# Substitutions in a minibinder against an actinomycete alpha/beta hydrolase

The starting design is a 64-residue minibinder whose two helices, joined by a loop, lie against a surface made mostly of loops on an alpha/beta hydrolase from Actinomycetes.

Target sequence: MAPETVFGVPTRWERDSDKVAVLLPGAAYVPARPLLHLARTVLVRRGWSVQEIWWETPETRDQDEMAAWVMEQARAALDAEGDVPRVLLVAKSLGSFAAPLAAERGLPAIWLTPLLRYALVADALRRSREPALLVGGGADRSWDGKTAVATGHEYIEIPGADHGLEGEDAVESARMLVDATTAMDRFVAALG

Starting design: MSREEARLLYERLFKHVFRASEKYRRLLAKGGDNDFDRDFLDELEKEIIKDMEFLVYIYRRYLS

A model of the two together, with the target as the first chain:
């Protein structure tokens, strides 16, 4: 089922028509929040068209049902882009349940606070062959540094950062955003 | 951000926060006894609060 939207406001930025980044949110972490906003800013400034996805998750207590739902949303979003030569997936938290789809389609990706504690995500990242960047917090329950290393992908673990990639102190939280944004900028630049 | 852009973002975020809050309340009423359900509720709670603060900021900064 396609995502329900009641916003009516365009969520797309047009730049180069040959490269599009699709941004998947978290459960309630919307694209307007700092990490996804800065991801968009990096991408737009480097010539990528960007499609933000705003969604309302189903009321389910079942992990498999939620993962299937996220995958269907990601599939619909990617299919809507058609035959664009270059596609990059950027996903926050719950959006990382799309990792099997990224692996299946051979997509490069940025995974912000991916849910590494769930085997579906970890296994997909281990089999993904395209470039990926994993950004996680050392204090995030959903992140596991050994799992990130085992994927073989570029990763950054930000010491003390929680699931929002924030700390207790405002200055430290600002530095965490700089670190995450710097890693994203370098990754996108390397994709060319 | 222009006043018009802020108004559109405000309306989008308001609907999101309202619906997310209703969902959170209904999930609390069901109760949950597995790790995923608890993780999901914890995430909703934290992010709804931050979205609410953002909504107030947009209103006061651009629309008041």
């Amino acid at each position: 089922m396609a995502p329900e939207t009641v916003f009516g406001v365009p969520t797309r930025w047009e730049r180069d028509s040959d490269k599009v980044a699709v941004l998947l949110p978290g459960a309630a972490y919307v694209p307007a929040r700092p990490l996804l906003h800065l991801a968009r800013t990096v991408l737009v400034r480097r010539g990528w068209s960007v499609q933000e996805i705003w969604w309302e998750t189903p009321e389910t207590r079942d992990q498999d049902e939620m993962a299937a739902w996220v995958m269907e949303q990601a599939r619909a979003a990617l299919d809507a882009e058609g035959d664009v030569p270059r596609v990059l997936l950027v996903a926050k938290s719950l959006g990382s349940f799309a990792a099997p789809l990224a692996a299946e389609r051979g997509l490069p990706a940025i995974w912000l606070t991916p849910l590494l504690r769930y085997a579906l995500v970890a296994d997909a990242l281990r089999r993904s062959r395209e470039p990926a960047l994993l950004v996680g917090g050392g204090a995030d329950r959903s992140w596991d540094g050994k799992t990130a290393v085992a994927t073989g992908h570029e990763y950054i673990e930000i010491p003390g950062a929680d699931h929002g990639l924030e700390g207790e102190d405002a200055v430290e939280s600002a530095r965490m955003l700089v670190d995450a944004t710097t890693a994203m900028d370098r990754f996108v630049a390397a994709l060319g | 951000m222009s006043r018009e852009e802020a108004r559109l973002l405000y309306e989008r975020l308001f609907k999101h926060v309202f619906r997310a809050s209703e969902k959170y309340r209904r999930l609390l009423a069901k109760g949950g006894d597995n790790d995923f359900d608890r993780d999901f509720l914890d995430e909703l709670e934290k992010e709804i609060i931050k979205d609410m603060e953002f909504l107030v900021y947009i209103y006061r900064r651009y629309l008041s």

The binder's first helix runs past target Phe7, Val9, Trp54 and Glu56 to Glu59, and its loop meets target Arg61. The second helix stretches from target Met66, Phe97 and Tyr118, across Ala27 to Tyr29, to Arg33. All structures and outcomes here are computed rather than measured, so real binding may differ.

Each trial makes one substitution in the binder and is compared with the best design so far.

## Trial 1: p.Leu13Glu

Q: Is p.Leu13Glu a gain, a loss or neutral for predicted binding?

A: A loss. Binder Leu13, in the first helix, only grazes target Val30, and the glutamate variant cannot be placed with confidence. So light a contact explains little, though a charge may be unwelcome beside nonpolar valine. The starting design stays.

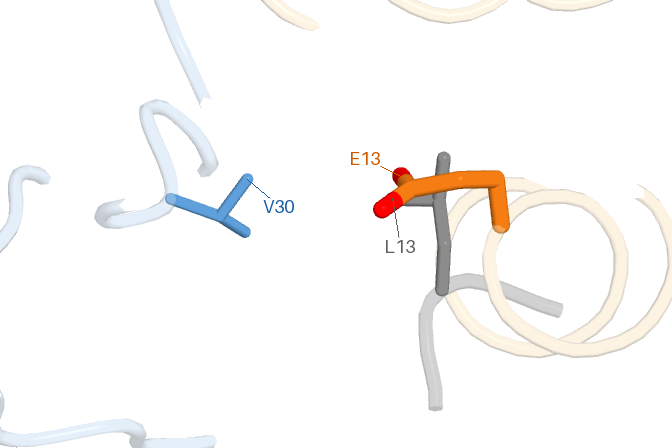
Binder p.Leu13Glu near target Val30, with the old side chain gray, the new one orange and target residues blue. Each close-up shows one of several predicted models, with close polar atoms joined by dashes; a bond that most other predictions lack is treated as absent in the text.

## Trial 2: p.Glu47Lys

Q: Is p.Glu47Lys predicted to weaken or strengthen binding?

A: Weaken it, greatly. Binder Glu47, in the second helix, rests on target Ala28 and Tyr29 and forms a salt bridge with Arg33. Lysine leaves no reliable pose, probably because it replaces attraction to that arginine with repulsion. Glu47 is kept.

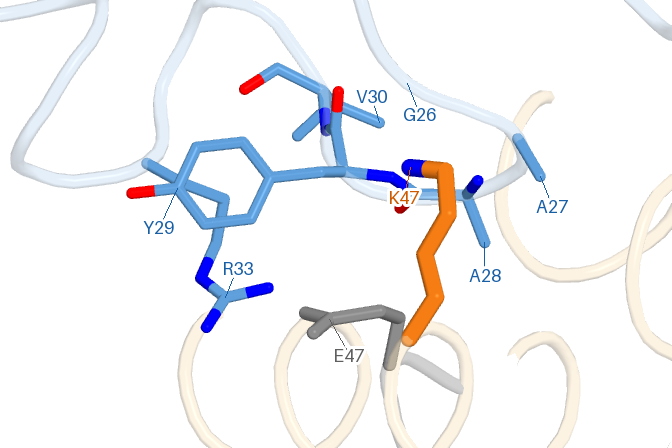
Binder p.Glu47Lys, with the variant laid onto the earlier pose, near target Ala28, Tyr29 and Arg33.

## Trial 3: p.Leu9Ile

Q: Does p.Leu9Ile sort as a predicted stronger binder, weaker binder or no change?

A: A much weaker binder. Binder Leu9, in the first helix, brushes target Ala32 and Trp54; with isoleucine, the placement is uncertain. These faint contacts do not account for the drop, although branching nearer the backbone might disturb the helix. Leu9 remains.

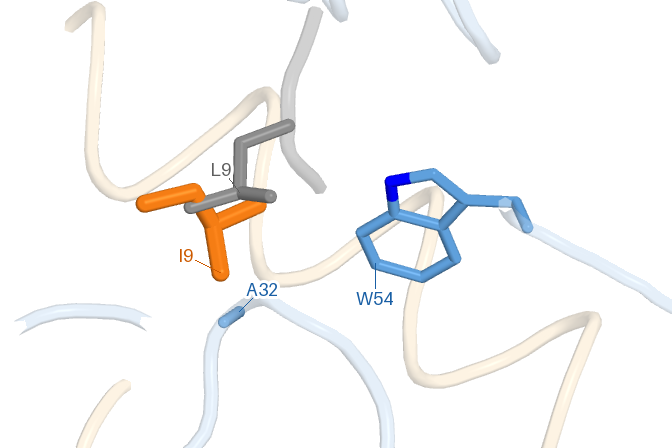
Binder p.Leu9Ile near target Ala32 and Trp54.

## Trial 4: p.Phe36Leu

Q: How should p.Phe36Leu be labelled for predicted binding: gain, loss or neutral?

A: A large gain. Early in the second helix, binder Phe36 sits against target Asp62, Gln63, Met66, Phe97 and Tyr118. Leucine keeps all but Asp62 and adds Arg61, both packing against it and hydrogen bonding to it through the backbone. Elsewhere, binder Leu9 settles onto target Trp54, while binder Asp35 loses its salt bridge to target Arg117.

The smaller side chain seems to fill this partly hydrophobic pocket while letting the backbone approach Arg61. This variant becomes the best design so far.

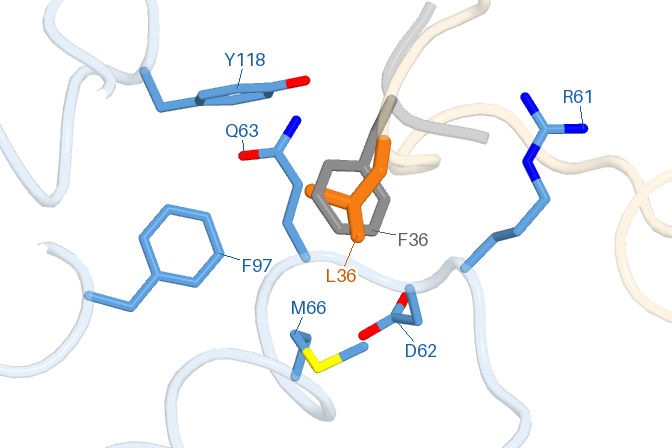
Binder p.Phe36Leu among target Arg61, Asp62, Gln63, Met66, Phe97 and Tyr118.

## Trial 5: p.Asp37Val

Q: Should p.Asp37Val weaken or strengthen modelled binding?

A: Strengthen it. In the Leu36 design, binder Asp37 makes a salt bridge with target Arg117 and hydrogen bonds with Tyr118. Valine gives these up and lies against target Arg61, while the binder's loop gains hydrogen bonds to that arginine through Gly31 and Asn34.

Arginine has a hydrocarbon stem beneath its charged tip, which may suit a compact nonpolar neighbour. Val37 is carried forward with Leu36.

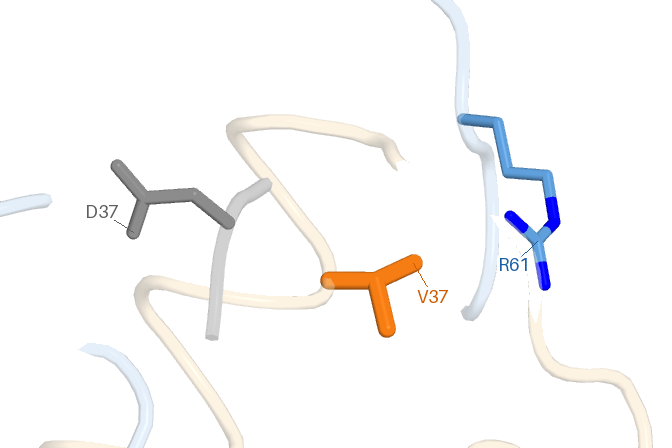
Binder p.Asp37Val beside target Arg61, with the old binder laid onto the new pose.

## Trial 6: p.Leu36Phe

Q: Which prediction fits p.Leu36Phe: stronger binder, weaker binder or no change?

A: A far weaker binder. Binder Leu36 now touches target Arg61, Asp62, Gln63, Met66, Phe97 and Tyr118. The restored ring misses Phe97, and binder Arg19 loses its salt bridge to target Glu56. Leucine is thus favored with either aspartate or valine next door, which suggests the ring is an awkward fit. Leu36 stays.

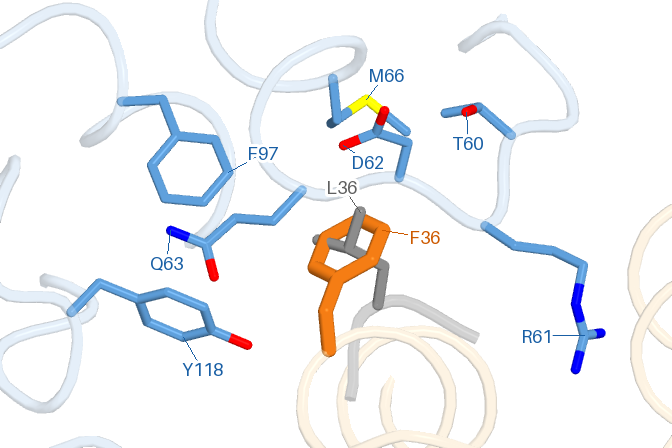
Binder p.Leu36Phe among target Arg61, Gln63, Met66, Phe97 and Tyr118.

## Trial 7: p.Glu43Gln

Q: For computed binding, is p.Glu43Gln a gain, a loss or neutral?

A: A large loss. From the middle of the second helix, binder Glu43 hydrogen bonds to target Ser93 and the backbone of Ala27, Ala28 and Tyr29, and forms a salt bridge with Lys92. Glutamine yields no dependable pose. It is nearly the same size but uncharged, and swaps an acceptor oxygen for a donor group, so this site likely needs a carboxylate. Glu43 is retained.

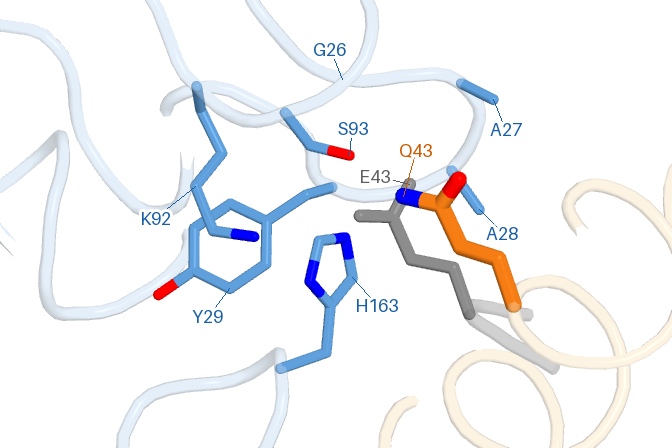
Binder p.Glu43Gln near target Ala27, Ala28, Tyr29, Lys92 and Ser93.

## Trial 8: p.Val37Tyr

Q: Is p.Val37Tyr expected to weaken or strengthen binding?

A: Weaken it, sharply. Tyrosine leans on target Arg61 as binder Val37 does, but binder Asn34 no longer packs there and binder Leu36 loses target Asp62. The bulky ring may unsettle the fit around the binder's loop. Val37 is kept.

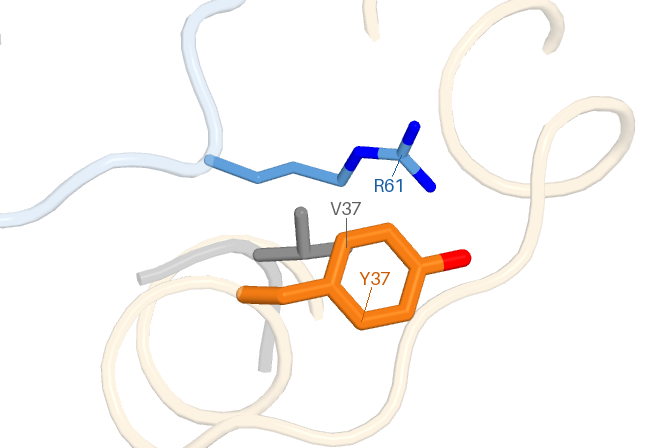
Binder p.Val37Tyr beside target Arg61.

## Trial 9: p.Val37Gln

Q: Where do the predictions put p.Val37Gln: stronger binder, weaker binder or no change?

A: A much weaker binder. Glutamine keeps valine's packing on target Arg61 and adds a hydrogen bond to it, but binder Leu36 parts from target Asp62 and binder Phe40 from target Ala28. Together with aspartate and tyrosine, this suggests that a small nonpolar shape matters more here than polar bonding. Val37 remains.

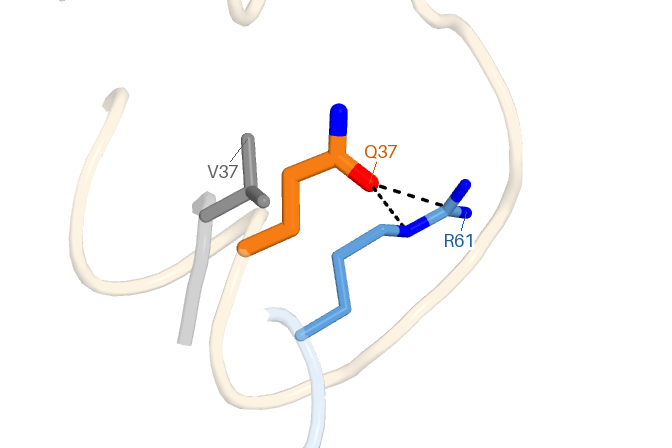
Binder p.Val37Gln beside target Arg61.

## Trial 10: p.His16Trp

Q: Does p.His16Trp count as a gain, a loss or neutral in predicted binding?

A: A heavy loss. Binder His16, in the first helix, nestles against target Ala28 and Val30. With tryptophan no convincing arrangement emerges, perhaps because the double ring is too large for the space beside this target loop. His16 stays.

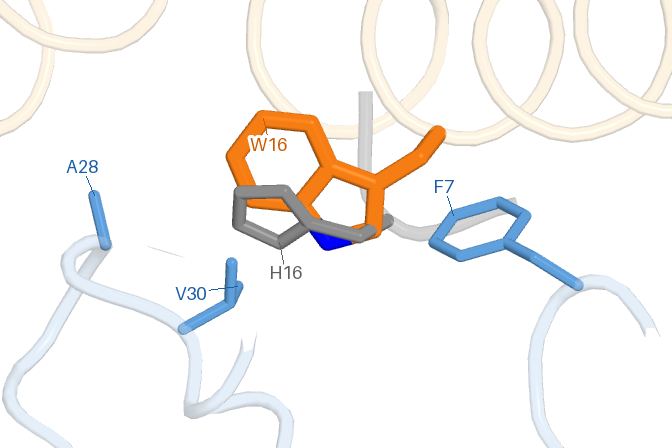
Binder p.His16Trp near target Phe7, Ala28 and Val30.

## Trial 11: p.Phe40Tyr

Q: Does p.Phe40Tyr weaken or strengthen computed binding?

A: It weakens it substantially. Binder Phe40, in the second helix, covers target Ala27 and Ala28, whereas tyrosine meets only Ala27. The salt bridge between binder Glu43 and target Lys92 also disappears. The added hydroxyl finds no hydrogen bond partner on the target and may push the ring out of place. Phe40 is retained.

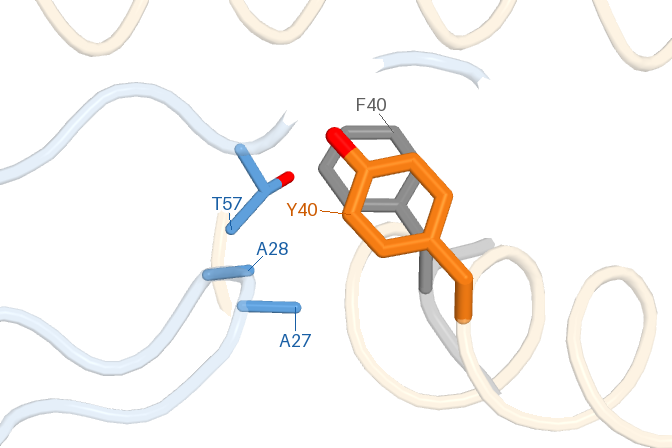
Binder p.Phe40Tyr near target Ala27, Ala28 and Thr57.

## Trial 12: p.Arg12Gln

Q: Is the p.Arg12Gln variant modelled as a stronger binder, a weaker binder or unchanged?

A: A far weaker binder. Binder Arg12, in the first helix, lies along target Val9 and Trp54 and hydrogen bonds to the Val9 backbone. Glutamine touches only Val6, and binder Glu43 again loses its salt bridge to target Lys92. The shorter side chain probably lacks the reach to span this patch. Arg12 is kept.

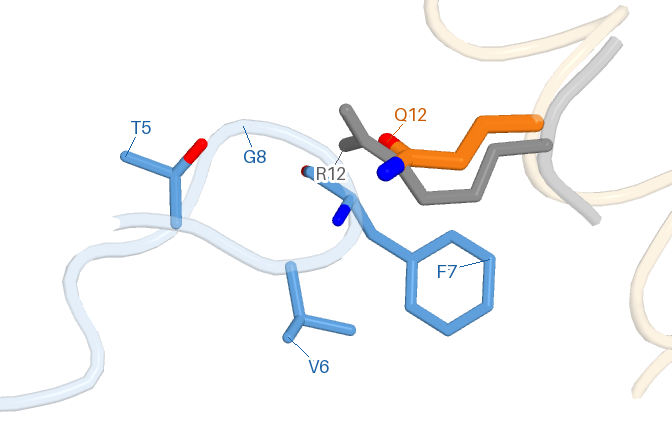
Binder p.Arg12Gln near target Val6 and Phe7, with the old binder laid onto the new pose.

## Trial 13: p.Asp39Glu

Q: Gain, loss or neutral: what is predicted for binding with p.Asp39Glu?

A: A large loss. Binder Asp39, in the second helix, hydrogen bonds to target Tyr118, and the glutamate variant has no trustworthy pose. Since the charge is unchanged, the extra methylene is the likely cause, perhaps carrying the carboxylate past its partner. Asp39 stays.

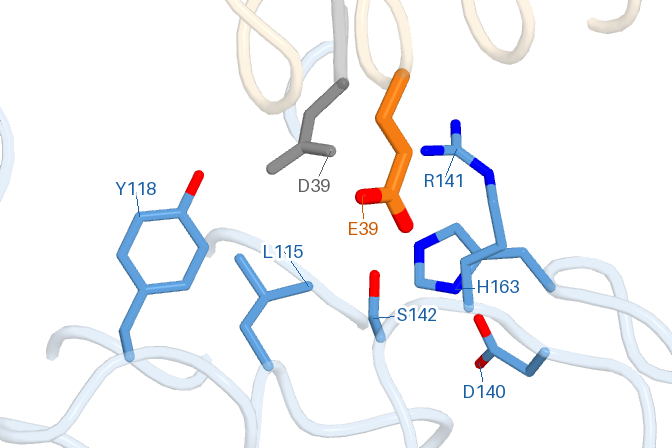
Binder p.Asp39Glu, with the variant laid onto the earlier pose, near target Leu115, Tyr118 and Arg141.

## Trial 14: p.Asn34Asp

Q: Would p.Asn34Asp weaken or strengthen predicted binding?

A: Weaken it, greatly. Binder Asn34, in the loop, rests on target Arg61 and hydrogen bonds to its backbone. With aspartate the binder's position is uncertain. An acid might seem to suit arginine, but aspartate lacks the amide's hydrogen bond donor and may be repelled by target Asp62. Asn34 remains.

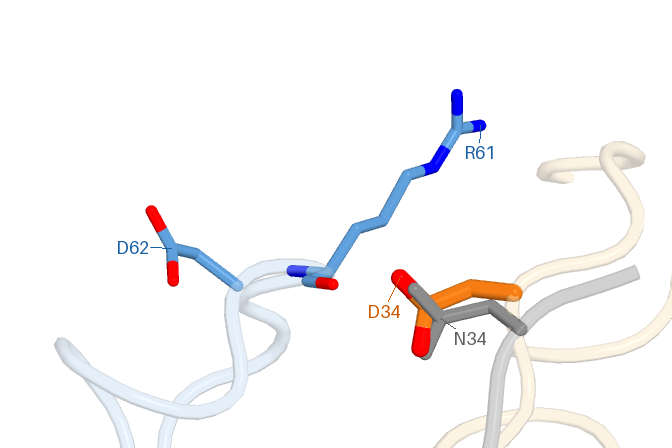
Binder p.Asn34Asp near target Arg61 and Asp62.

## Trial 15: p.Lys46Phe

Q: Does p.Lys46Phe belong with the predicted stronger binders, weaker binders or unchanged ones?

A: The weaker binders, by a wide margin. Binder Lys46, in the second helix, forms a salt bridge with target Asp162. Phenylalanine gives no reliable pose, plausibly because a nonpolar ring cannot pair with that acid. Lys46 is retained.

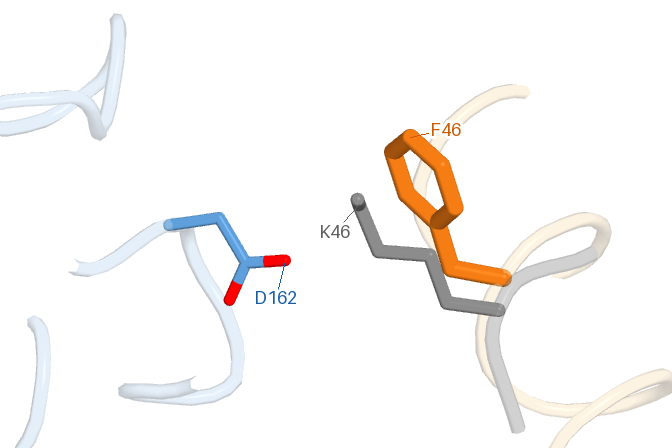
Binder p.Lys46Phe near target Asp162.

## Trial 16: p.Phe54Met

Q: Is the expected effect of p.Phe54Met on binding a gain, a loss or neutral?

A: A large loss. Binder Phe54, further along the second helix, packs against target Ala32, and so does methionine. The local contacts do not explain the result, although the distant salt bridge from binder Glu43 to target Lys92 is lost. A rigid ring may brace the helix better than a flexible chain. Phe54 stays.

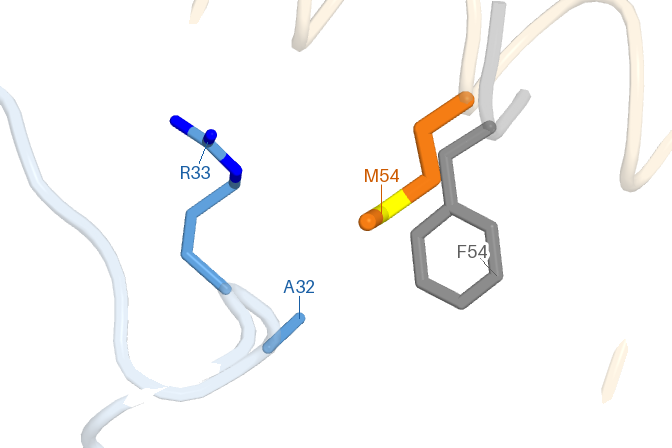
Binder p.Phe54Met near target Ala32 and Arg33.

## Trial 17: p.Glu47Val

Q: Is p.Glu47Val predicted to strengthen binding or weaken it?

A: Weaken it, severely. Binder Glu47 touches target Tyr29 and pairs with Arg33, and the valine variant cannot be confidently placed. A neutral residue fares poorly here just as lysine does, which suggests that the salt bridge itself matters. Glu47 is kept.

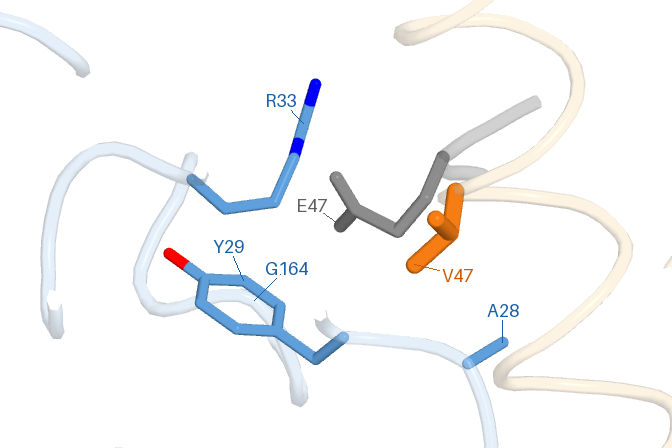
Binder p.Glu47Val near target Ala28, Tyr29 and Arg33.

## The resulting design

The best design overall is p.Phe36Leu + p.Asp37Val. Its interface is confidently modelled, and it is predicted to bind far better than the starting design.

Final design: MSREEARLLYERLFKHVFRASEKYRRLLAKGGDNDLVRDFLDELEKEIIKDMEFLVYIYRRYLS

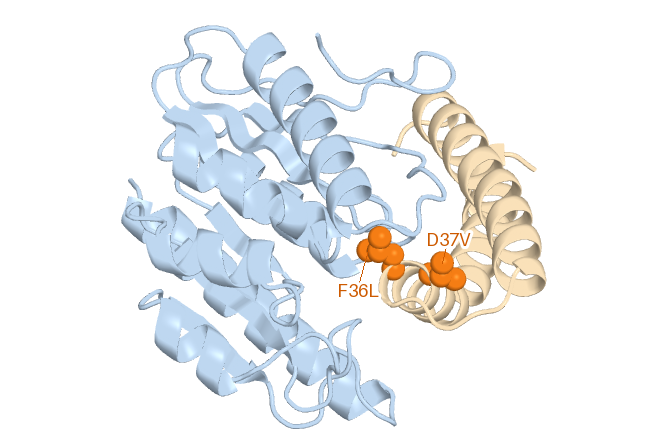
The whole final complex, with the target pale blue, the binder pale orange and the side chains of p.Phe36Leu + p.Asp37Val as orange spheres.

## What this target wants from a binder

Around target Arg61, the predictions favor compact side chains: leucine at binder position 36 in the pocket by target Met66, Phe97 and Tyr118, valine at 37, and a neutral asparagine at 34.

Along the second helix, they favor precisely placed charges. Binder Glu43 engages target Ala27 to Tyr29, Lys92 and Ser93, while binder Asp39 meets target Tyr118. Binder Lys46 and Glu47 pair with target Asp162 and Arg33 respectively. Phenylalanines at binder positions 40 and 54 cover target alanines.

In the first helix, they favor a long arginine at position 12 against target Val9 and Trp54, a modest histidine at 16 against target Ala28 and Val30, and leucines at 9 and 13.

The predictions discourage extra bulk at binder positions 16, 36, 37 and 40, polar groups at 13 and 37, and loss of charge at 43, 46 and 47. Even swaps that look conservative, such as aspartate to glutamate or leucine to isoleucine, can carry a large predicted cost.